Student: The target is a bacterial thioesterase domain-containing protein. Which site are we looking at?

Tutor: A surface formed by loops, strands and a short helix near its N-terminus, together with a later helix and the stretch following it. All the structures and binding effects we discuss are computed, and none has been tested by experiment.

Student: The target sequence is: MANDLAVITPYAASLGIAVHGDEDGIPILHVGGEEITEGRPGFYHGGAISGLLETAGYAALRVALDAEGRKVQIKPINMTVQFLAPAKAAPLYAKARITKLGRRNANIAVECWQDDRERPRATAIMNVLLAESAG

The starting minibinder, 87 residues long, is: SKIIGAAVAEDYDGNGKYYYYLLLDTGSVFVFGEEKSKEEAKKKAEEVLKKVLKIAKEKGLSISKAIVKEAVKRKVVFFLISEEDLQ

Computed backbone of the complex, before any changes:
Amino acid sequence: MANDLAVITPYAASLGIAVHGDEDGIPILHVGGEEITEGRPGFYHGGAISGLLETAGYAALRVALDAEGRKVQIKPINMTVQFLAPAKAAPLYAKARITKLGRRNANIAVECWQDDRERPRATAIMNVLLAESAG
Amino acid sequence: SKIIGAAVAEDYDGNGKYYYYLLLDTGSVFVFGEEKSKEEAKKKAEEVLKKVLKIAKEKGLSISKAIVKEAVKRKVVFFLISEEDLQ
Repeated sequence: MANDLAVITPYAASLGIAVHGDEDGIPILHVGGEEITEGRPGFYHGGAISGLLETAGYAALRVALDAEGRKVQIKPINMTVQFLAPAKAAPLYAKARITKLGRRNANIAVECWQDDRERPRATAIMNVLLAESAG
Repeated sequence: SKIIGAAVAEDYDGNGKYYYYLLLDTGSVFVFGEEKSKEEAKKKAEEVLKKVLKIAKEKGLSISKAIVKEAVKRKVVFFLISEEDLQ
């Protein structure tokens, strides 16, 4: 059943999150950094970092579910973020890895970085429910 | 997975903005952009569909991977739409 309503949440749009690239079809997302409007001067606000991590997690999950042809509703359980280092006003990238893709739940690990991917600015662990639609 | 629609949706606020997107049989919605007219958005939806199908065939990629490749080319501002936003 096709849905004809698209609701763009202000949260995602306000962060300026875009697709930067991919690795084996798994998207790498980023925010640009030129217009930092929240947090300390010259640094991203923790909410923006968390939003990027969460968006990357959902993007990777949608790709993985689509690859398996699965029609499920994604329902969040929790997300835990570790802020490891400040993220300065520069492009900030994120990519997720699906650590478990079960029938009823998924676990996702996400990292974000700037100029050195081996020194991430923050990481997240996401747990979600997968609810079968009409299937 | 399979693309079942290249479609247009009017902005919720009725601002005269029309989003164009691809819909998969999995329920996933991939928004590629917006236009100020329904006709133009429909043309863009068909253009995206053709490009994605071409990438999938030429590169031997799944539809979802081909969608990501086209999104990268277009520098799409990523909008995540879930079924919970529709209920």

Following Phe78→Val and Leu80→Phe, how does the binder compare with this start, our first reference?

Tutor: It is predicted to bind worse. Binder Phe78 rests against target Val19, Leu29 and Ala59, and binder Leu80 against target Arg62, but the variant cannot be placed reliably. Valine may be too small for that hydrophobic patch, though either change could be responsible.

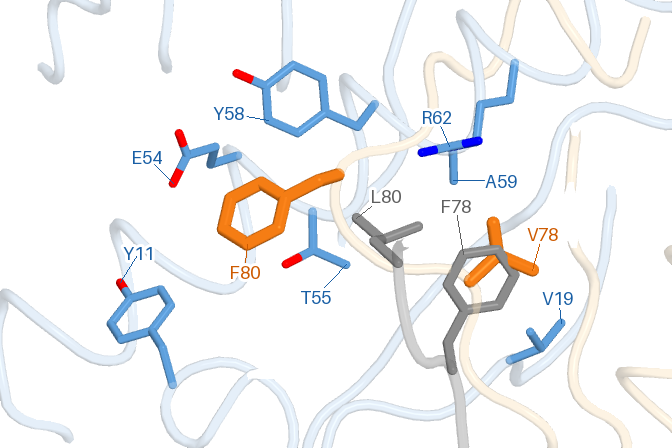
Phe78→Val and Leu80→Phe overlaid on the reference pose near target Val19, Ala59 and Arg62, with old side chains gray, new ones orange and target residues blue. Here and below, any dashes link polar atoms that lie close in one sampled model; the description keeps to bonds found in a majority of the models.

Student: Is the Phe78→Gln variant worse at binding than the reference?

Tutor: Yes, it is predicted to be worse, and its position on the target becomes uncertain. A polar amide is probably a poor substitute for the ring against target Val19, Leu29 and Ala59.

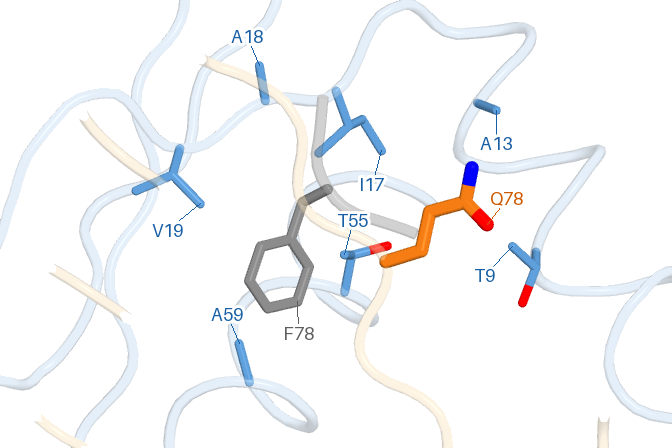
Phe78→Gln with target Ile17, Val19 and Ala59.

Student: What does Thr26→Ser do to predicted affinity?

Tutor: It falls. In a binder loop, Thr26 hydrogen-bonds to target Asp66 and lies against Asp66, Gly69 and Arg70. Serine keeps the hydroxyl yet gives no dependable pose, suggesting that threonine's methyl helps with packing or loop shape.

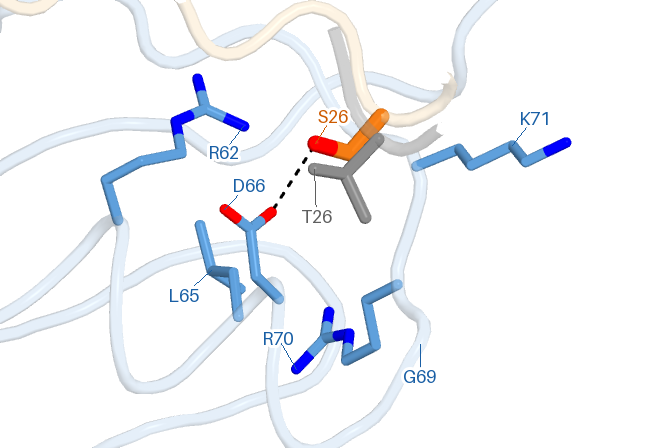
Thr26→Ser with target Asp66, Gly69 and Arg70.

Student: How does the binder compare after Phe79→Ser?

Tutor: Its modelled binding is worse. The binder's loop residue Phe79 touches target Ala13, and with serine no clear arrangement emerges. Losing a large nonpolar surface is a plausible cause.

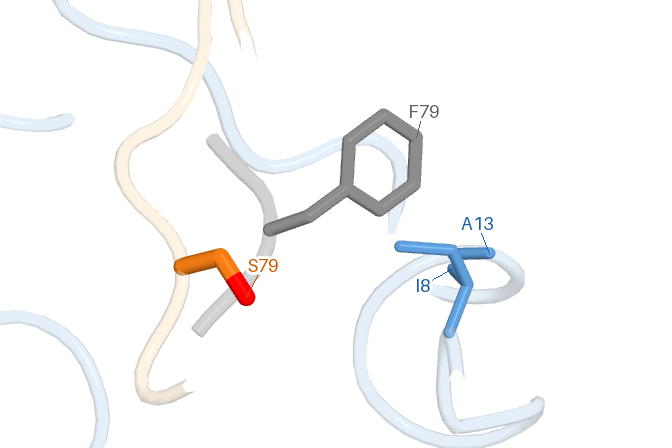
Phe79→Ser overlaid on the reference pose near target Ile8 and Ala13.

Student: Is the variant with Tyr12→Lys and Val77→Lys worse?

Tutor: No, it is predicted to be far better, and it becomes the reference. Both positions lie in binder loops. Val77 only grazes target Ile17 and Ala18, whereas Lys77 forms a salt bridge with target Glu34. The pose shifts, and binder Ser28 gains packing against target Arg62. Position 12 has no consistent contact before or after. The new charge pair may help, but this round cannot separate the two changes.

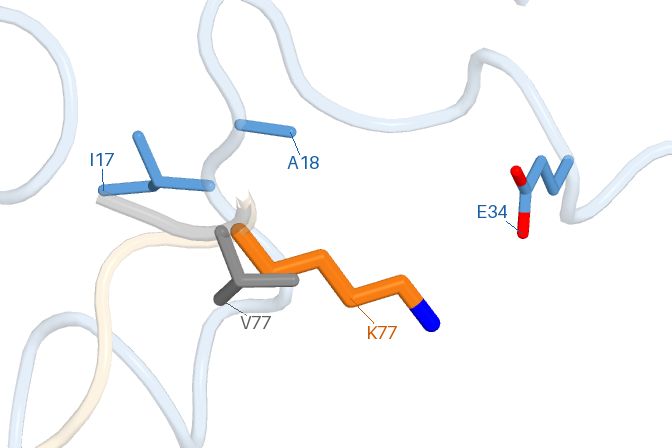
Val77→Lys with target Ile17, Ala18 and Glu34.

Student: Describe the effect of Lys69→Gly on predicted affinity.

Tutor: It rises, and the change is kept. Lys69, in the binder's second helix, forms a salt bridge with target Asp22, while glycine makes no lasting contact. The pose shifts again: binder Ala9 meets target Ala6 and Ile8, binder Glu10 makes a backbone hydrogen bond with target Ala6, and the new Ser28 packing is lost. Giving up a salt bridge may let the binder settle better elsewhere.

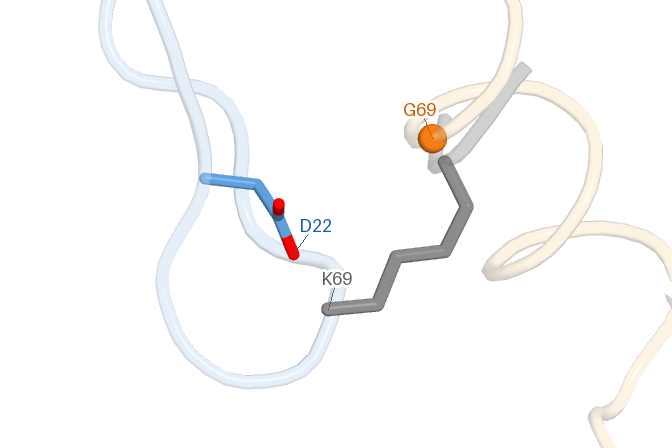
Lys69→Gly with target Asp22.

Student: Following Ser64→Leu and Phe78→His, how does the binder compare?

Tutor: It is expected to bind far worse, and cannot be placed with confidence. In the reference, Ser64 on the binder's second helix skims target Val63 and Asp66, and binder Phe78 now shares a backbone hydrogen bond with target Ile17. Leucine's bulk or histidine's polarity could be at fault.

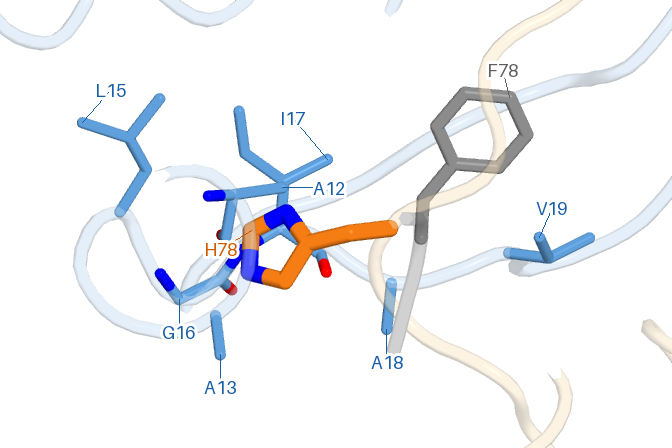
Phe78→His overlaid on the reference pose near target Ala13, Ile17 and Val19.

Student: Is the variant with Val8→Phe and Leu80→Phe worse?

Tutor: Yes, the prediction is worse. Both sit on binder strands. Val8 lies against target Leu5, which the new ring only brushes. Leu80 contacts target Ala59 and Arg62, while phenylalanine retains only Arg62. Binder Tyr19 and Phe79 gain contact with target Pro10, apparently without making up the loss.

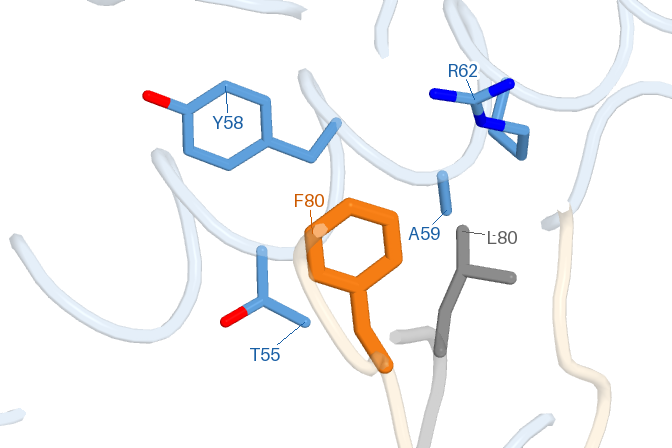
Leu80→Phe with target Tyr58, Ala59 and Arg62.

Student: How does predicted affinity respond to Ile4→Tyr and Val68→Asn?

Tutor: It falls sharply, leaving no reliable pose. Ile4, on the binder's first strand, has no regular target partner, whereas Val68 on its second helix sits against target Asp22 and Pro27. Asparagine may spoil that packing, but tyrosine could also disturb the binder's fold.

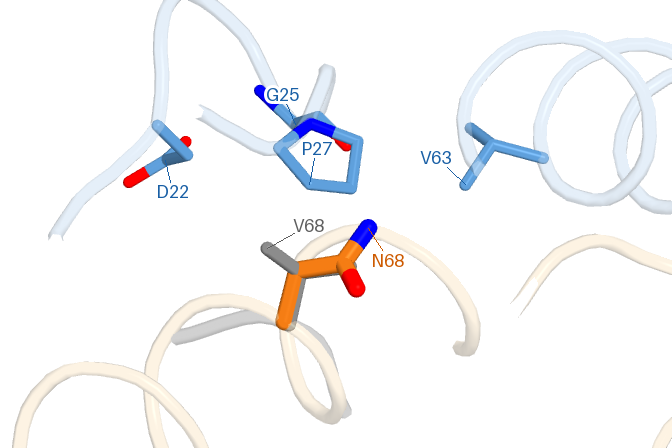
Val68→Asn overlaid on the reference pose near target Asp22 and Pro27.

Student: How does Glu83→Gln compare with the reference?

Tutor: It is predicted to bind far worse. The binder's loop residue Glu83 forms a salt bridge with target Lys71. Neutral glutamine lies against target Leu5 instead, the pose shifts, and binder Ala9 and Glu10 lose their hold on the target's N-terminal loop. This charge pair seems to help orient the binder.

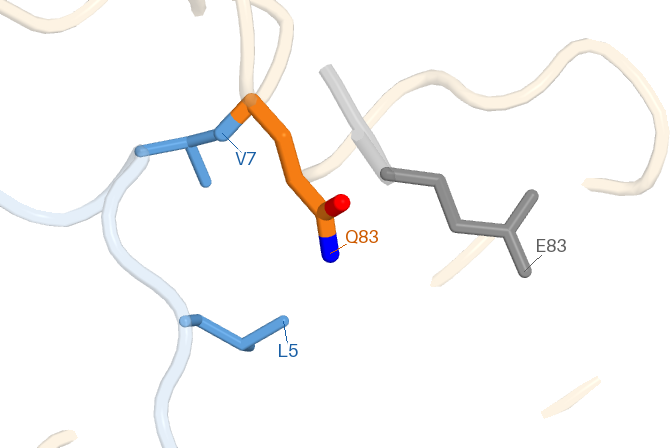
Glu83→Gln near target Leu5 and Val7, with the earlier binder overlaid on the new pose.

Student: Is the variant with Val76→Trp and Phe78→Ile worse?

Tutor: Yes, far worse by prediction, with its placement unresolved. Binder Val76 and Phe78 make backbone hydrogen bonds with target Val19 and Ile17, respectively. Such bonds need a close approach, which bulky tryptophan or branched isoleucine might hinder.

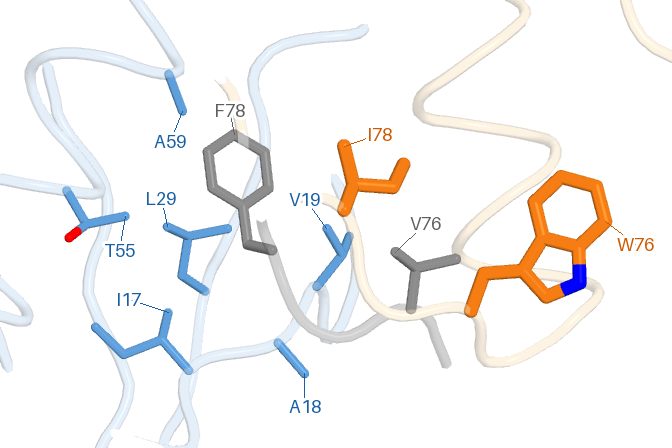
Val76→Trp and Phe78→Ile with target Ile17, Val19 and Leu29.

Student: What happens to predicted affinity with Lys75→Trp?

Tutor: It drops steeply, and the pose becomes uncertain. The binder's loop residue Lys75 hardly reaches target Ala18 and Val19, so its contacts do not explain so large a loss.

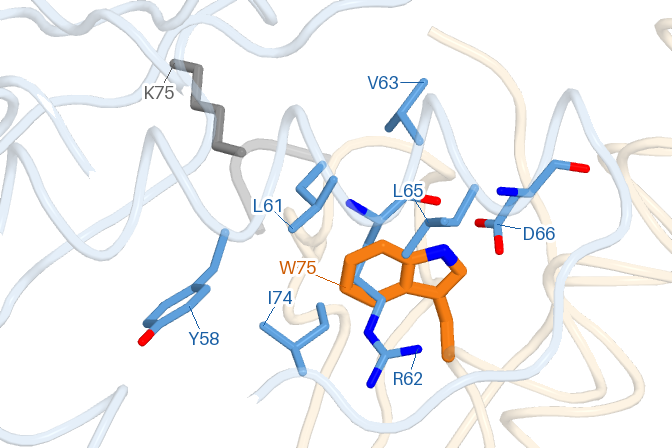
Lys75→Trp overlaid on the reference pose, with target Tyr58, Arg62 and Asp66.

Student: Following Ile3→Phe and Glu84→Ser, how does the binder fare?

Tutor: Computed binding is far worse, with no trustworthy pose. Both are binder loop positions: Ile3 has no stable target contact, while Glu84 leans on target Gln73. Serine may be too short to do so, though the ring at position 3 could also matter.

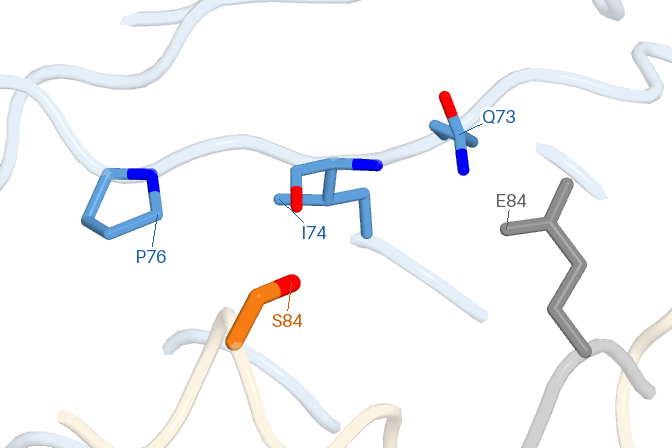
Glu84→Ser overlaid on the reference pose near target Gln73, Ile74 and Pro76.

Student: Is the Ile81→Phe variant worse?

Tutor: No, it is predicted to be better and becomes the reference. On the binder's fourth strand, isoleucine contacts target Ile8, whereas phenylalanine contacts target Thr9. Binder Tyr19 gains packing with target Pro10, although binder Phe78 loses its backbone bond to target Ile17. The broader ring may fit the target's N-terminal loop better.

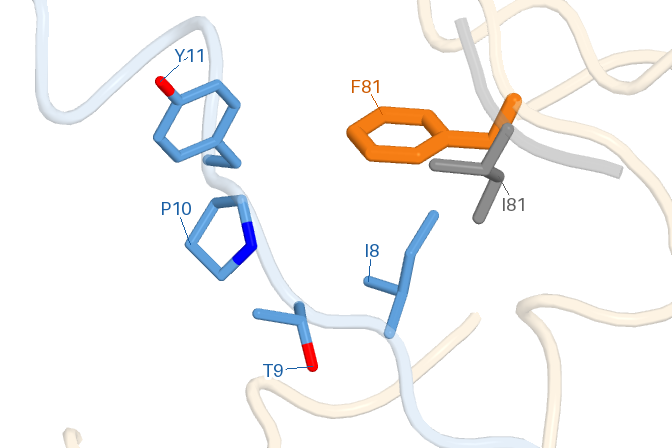
Ile81→Phe with target Ile8, Thr9 and Pro10.

Student: Describe the effect of Leu53→Glu on predicted affinity.

Tutor: It holds about steady, and the change is not kept. Neither side chain at this position in the binder's first helix makes a sustained target contact, which probably explains the tolerance.

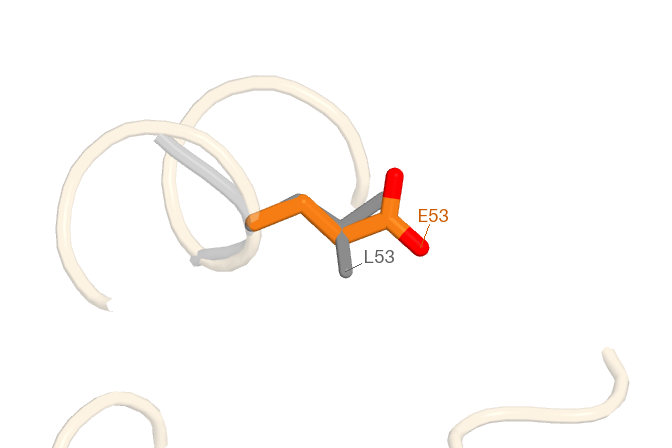
Leu53→Glu, with no target residue near enough to be drawn.

Student: How does the binder compare following Lys77→Pro?

Tutor: It is predicted to bind worse. In this reference, binder Lys77 no longer shows its salt bridge, and lysine and proline alike just brush target Ala12, Ala13, Ile17 and Ala18. The contacts offer no explanation, but the lost charge or proline's restricted backbone might.

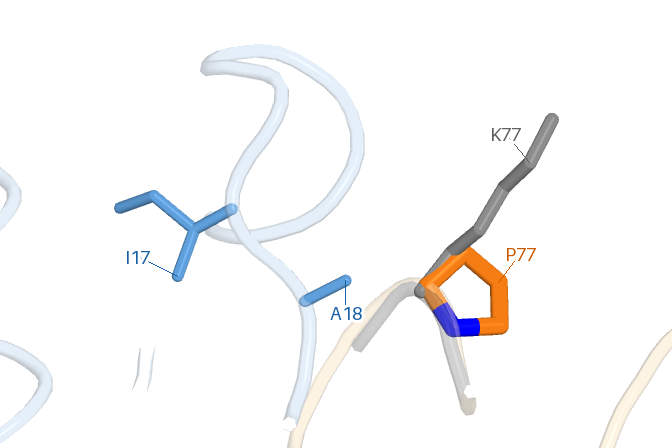
Lys77→Pro with target Ile17 and Ala18.

Student: Is the Val72→Phe variant worse?

Tutor: Yes, modelled binding is far worse, and no convincing pose remains. Val72, on the binder's second helix, nestles against target Val19, His20 and Gly21. There is probably too little room against that strand for a ring.

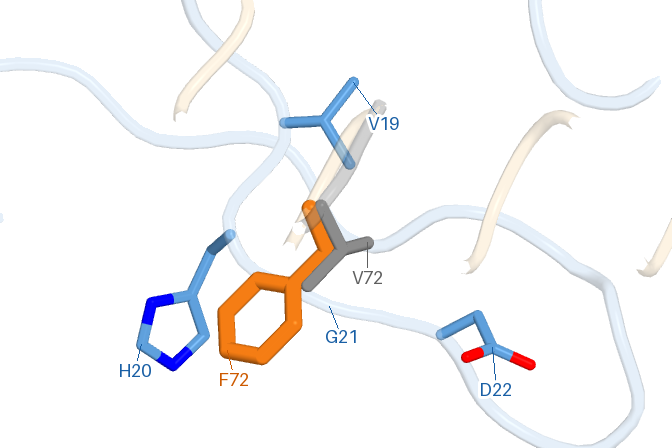
Val72→Phe with target Val19, His20 and Gly21.

Student: What does Phe78→Arg do to predicted affinity?

Tutor: It falls a long way. Binder Phe78 now rests on target Ala13, and the arginine variant has no well-defined placement. A charged side chain probably suits this nonpolar contact poorly.

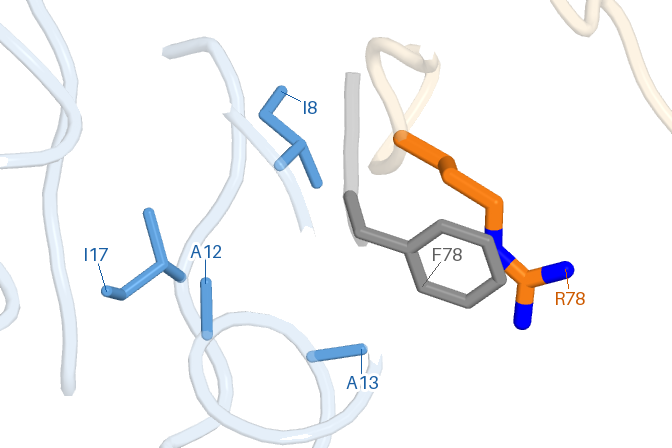
Phe78→Arg with target Ala12, Ala13 and Ile17.

Student: Following Glu10→Leu and Lys12→Phe, how does the binder compare?

Tutor: It is expected to bind far worse, and its pose is unclear. In the reference, Glu10 on the binder's first strand touches target Leu5 and makes backbone hydrogen bonds with target Ala6 and Ile8. Binder Lys12 also bonds to the backbone of that Ile8. Hydrophobic replacements may disturb this pairing, though neither is tested alone.

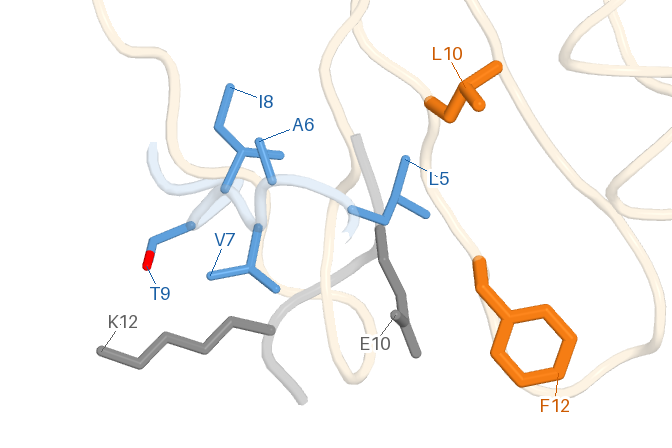
Glu10→Leu and Lys12→Phe overlaid on the reference pose near target Leu5, Ala6 and Ile8.

Student: Which design is best overall?

Tutor: The one carrying Tyr12→Lys, Lys69→Gly, Val77→Lys and Ile81→Phe. It is predicted to bind far better than the start, with a confidently modelled interface. Its sequence is: SKIIGAAVAEDKDGNGKYYYYLLLDTGSVFVFGEEKSKEEAKKKAEEVLKKVLKIAKEKGLSISKAIVGEAVKRKVKFFLFSEEDLQ

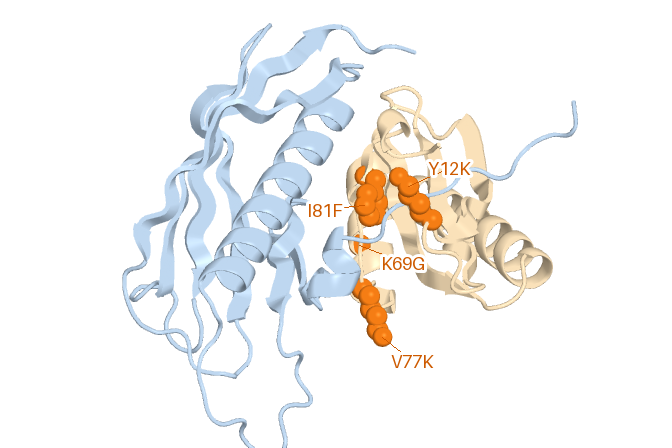
The final complex, with the target pale blue, the binder pale orange and side chains that differ from the start as orange spheres.

Student: So what does this target want from a binder?

Tutor: The predictions favor backbone pairing between binder Glu10 and Lys12 and the target's N-terminal loop, supported by aromatic binder residues: Phe81 on target Thr9, and Tyr19 on target Ile8 and Pro10. Around target Ala13 and Val19, they favor phenylalanine at binder positions 78 and 79. Compact valines at binder positions 68 and 72 suit the target surface from Val19 to Pro27.

Among polar contacts, they favor binder Thr26 against target Asp66 and a negative charge at binder position 83 facing target Lys71. In the binder they also prefer lysine to proline at 77, and glycine at 69 despite the salt bridge it gives up.

They argue against polar or charged replacements for binder Phe78, serine at 26 or 79, neutralizing Glu83, and large rings at 72 or 75.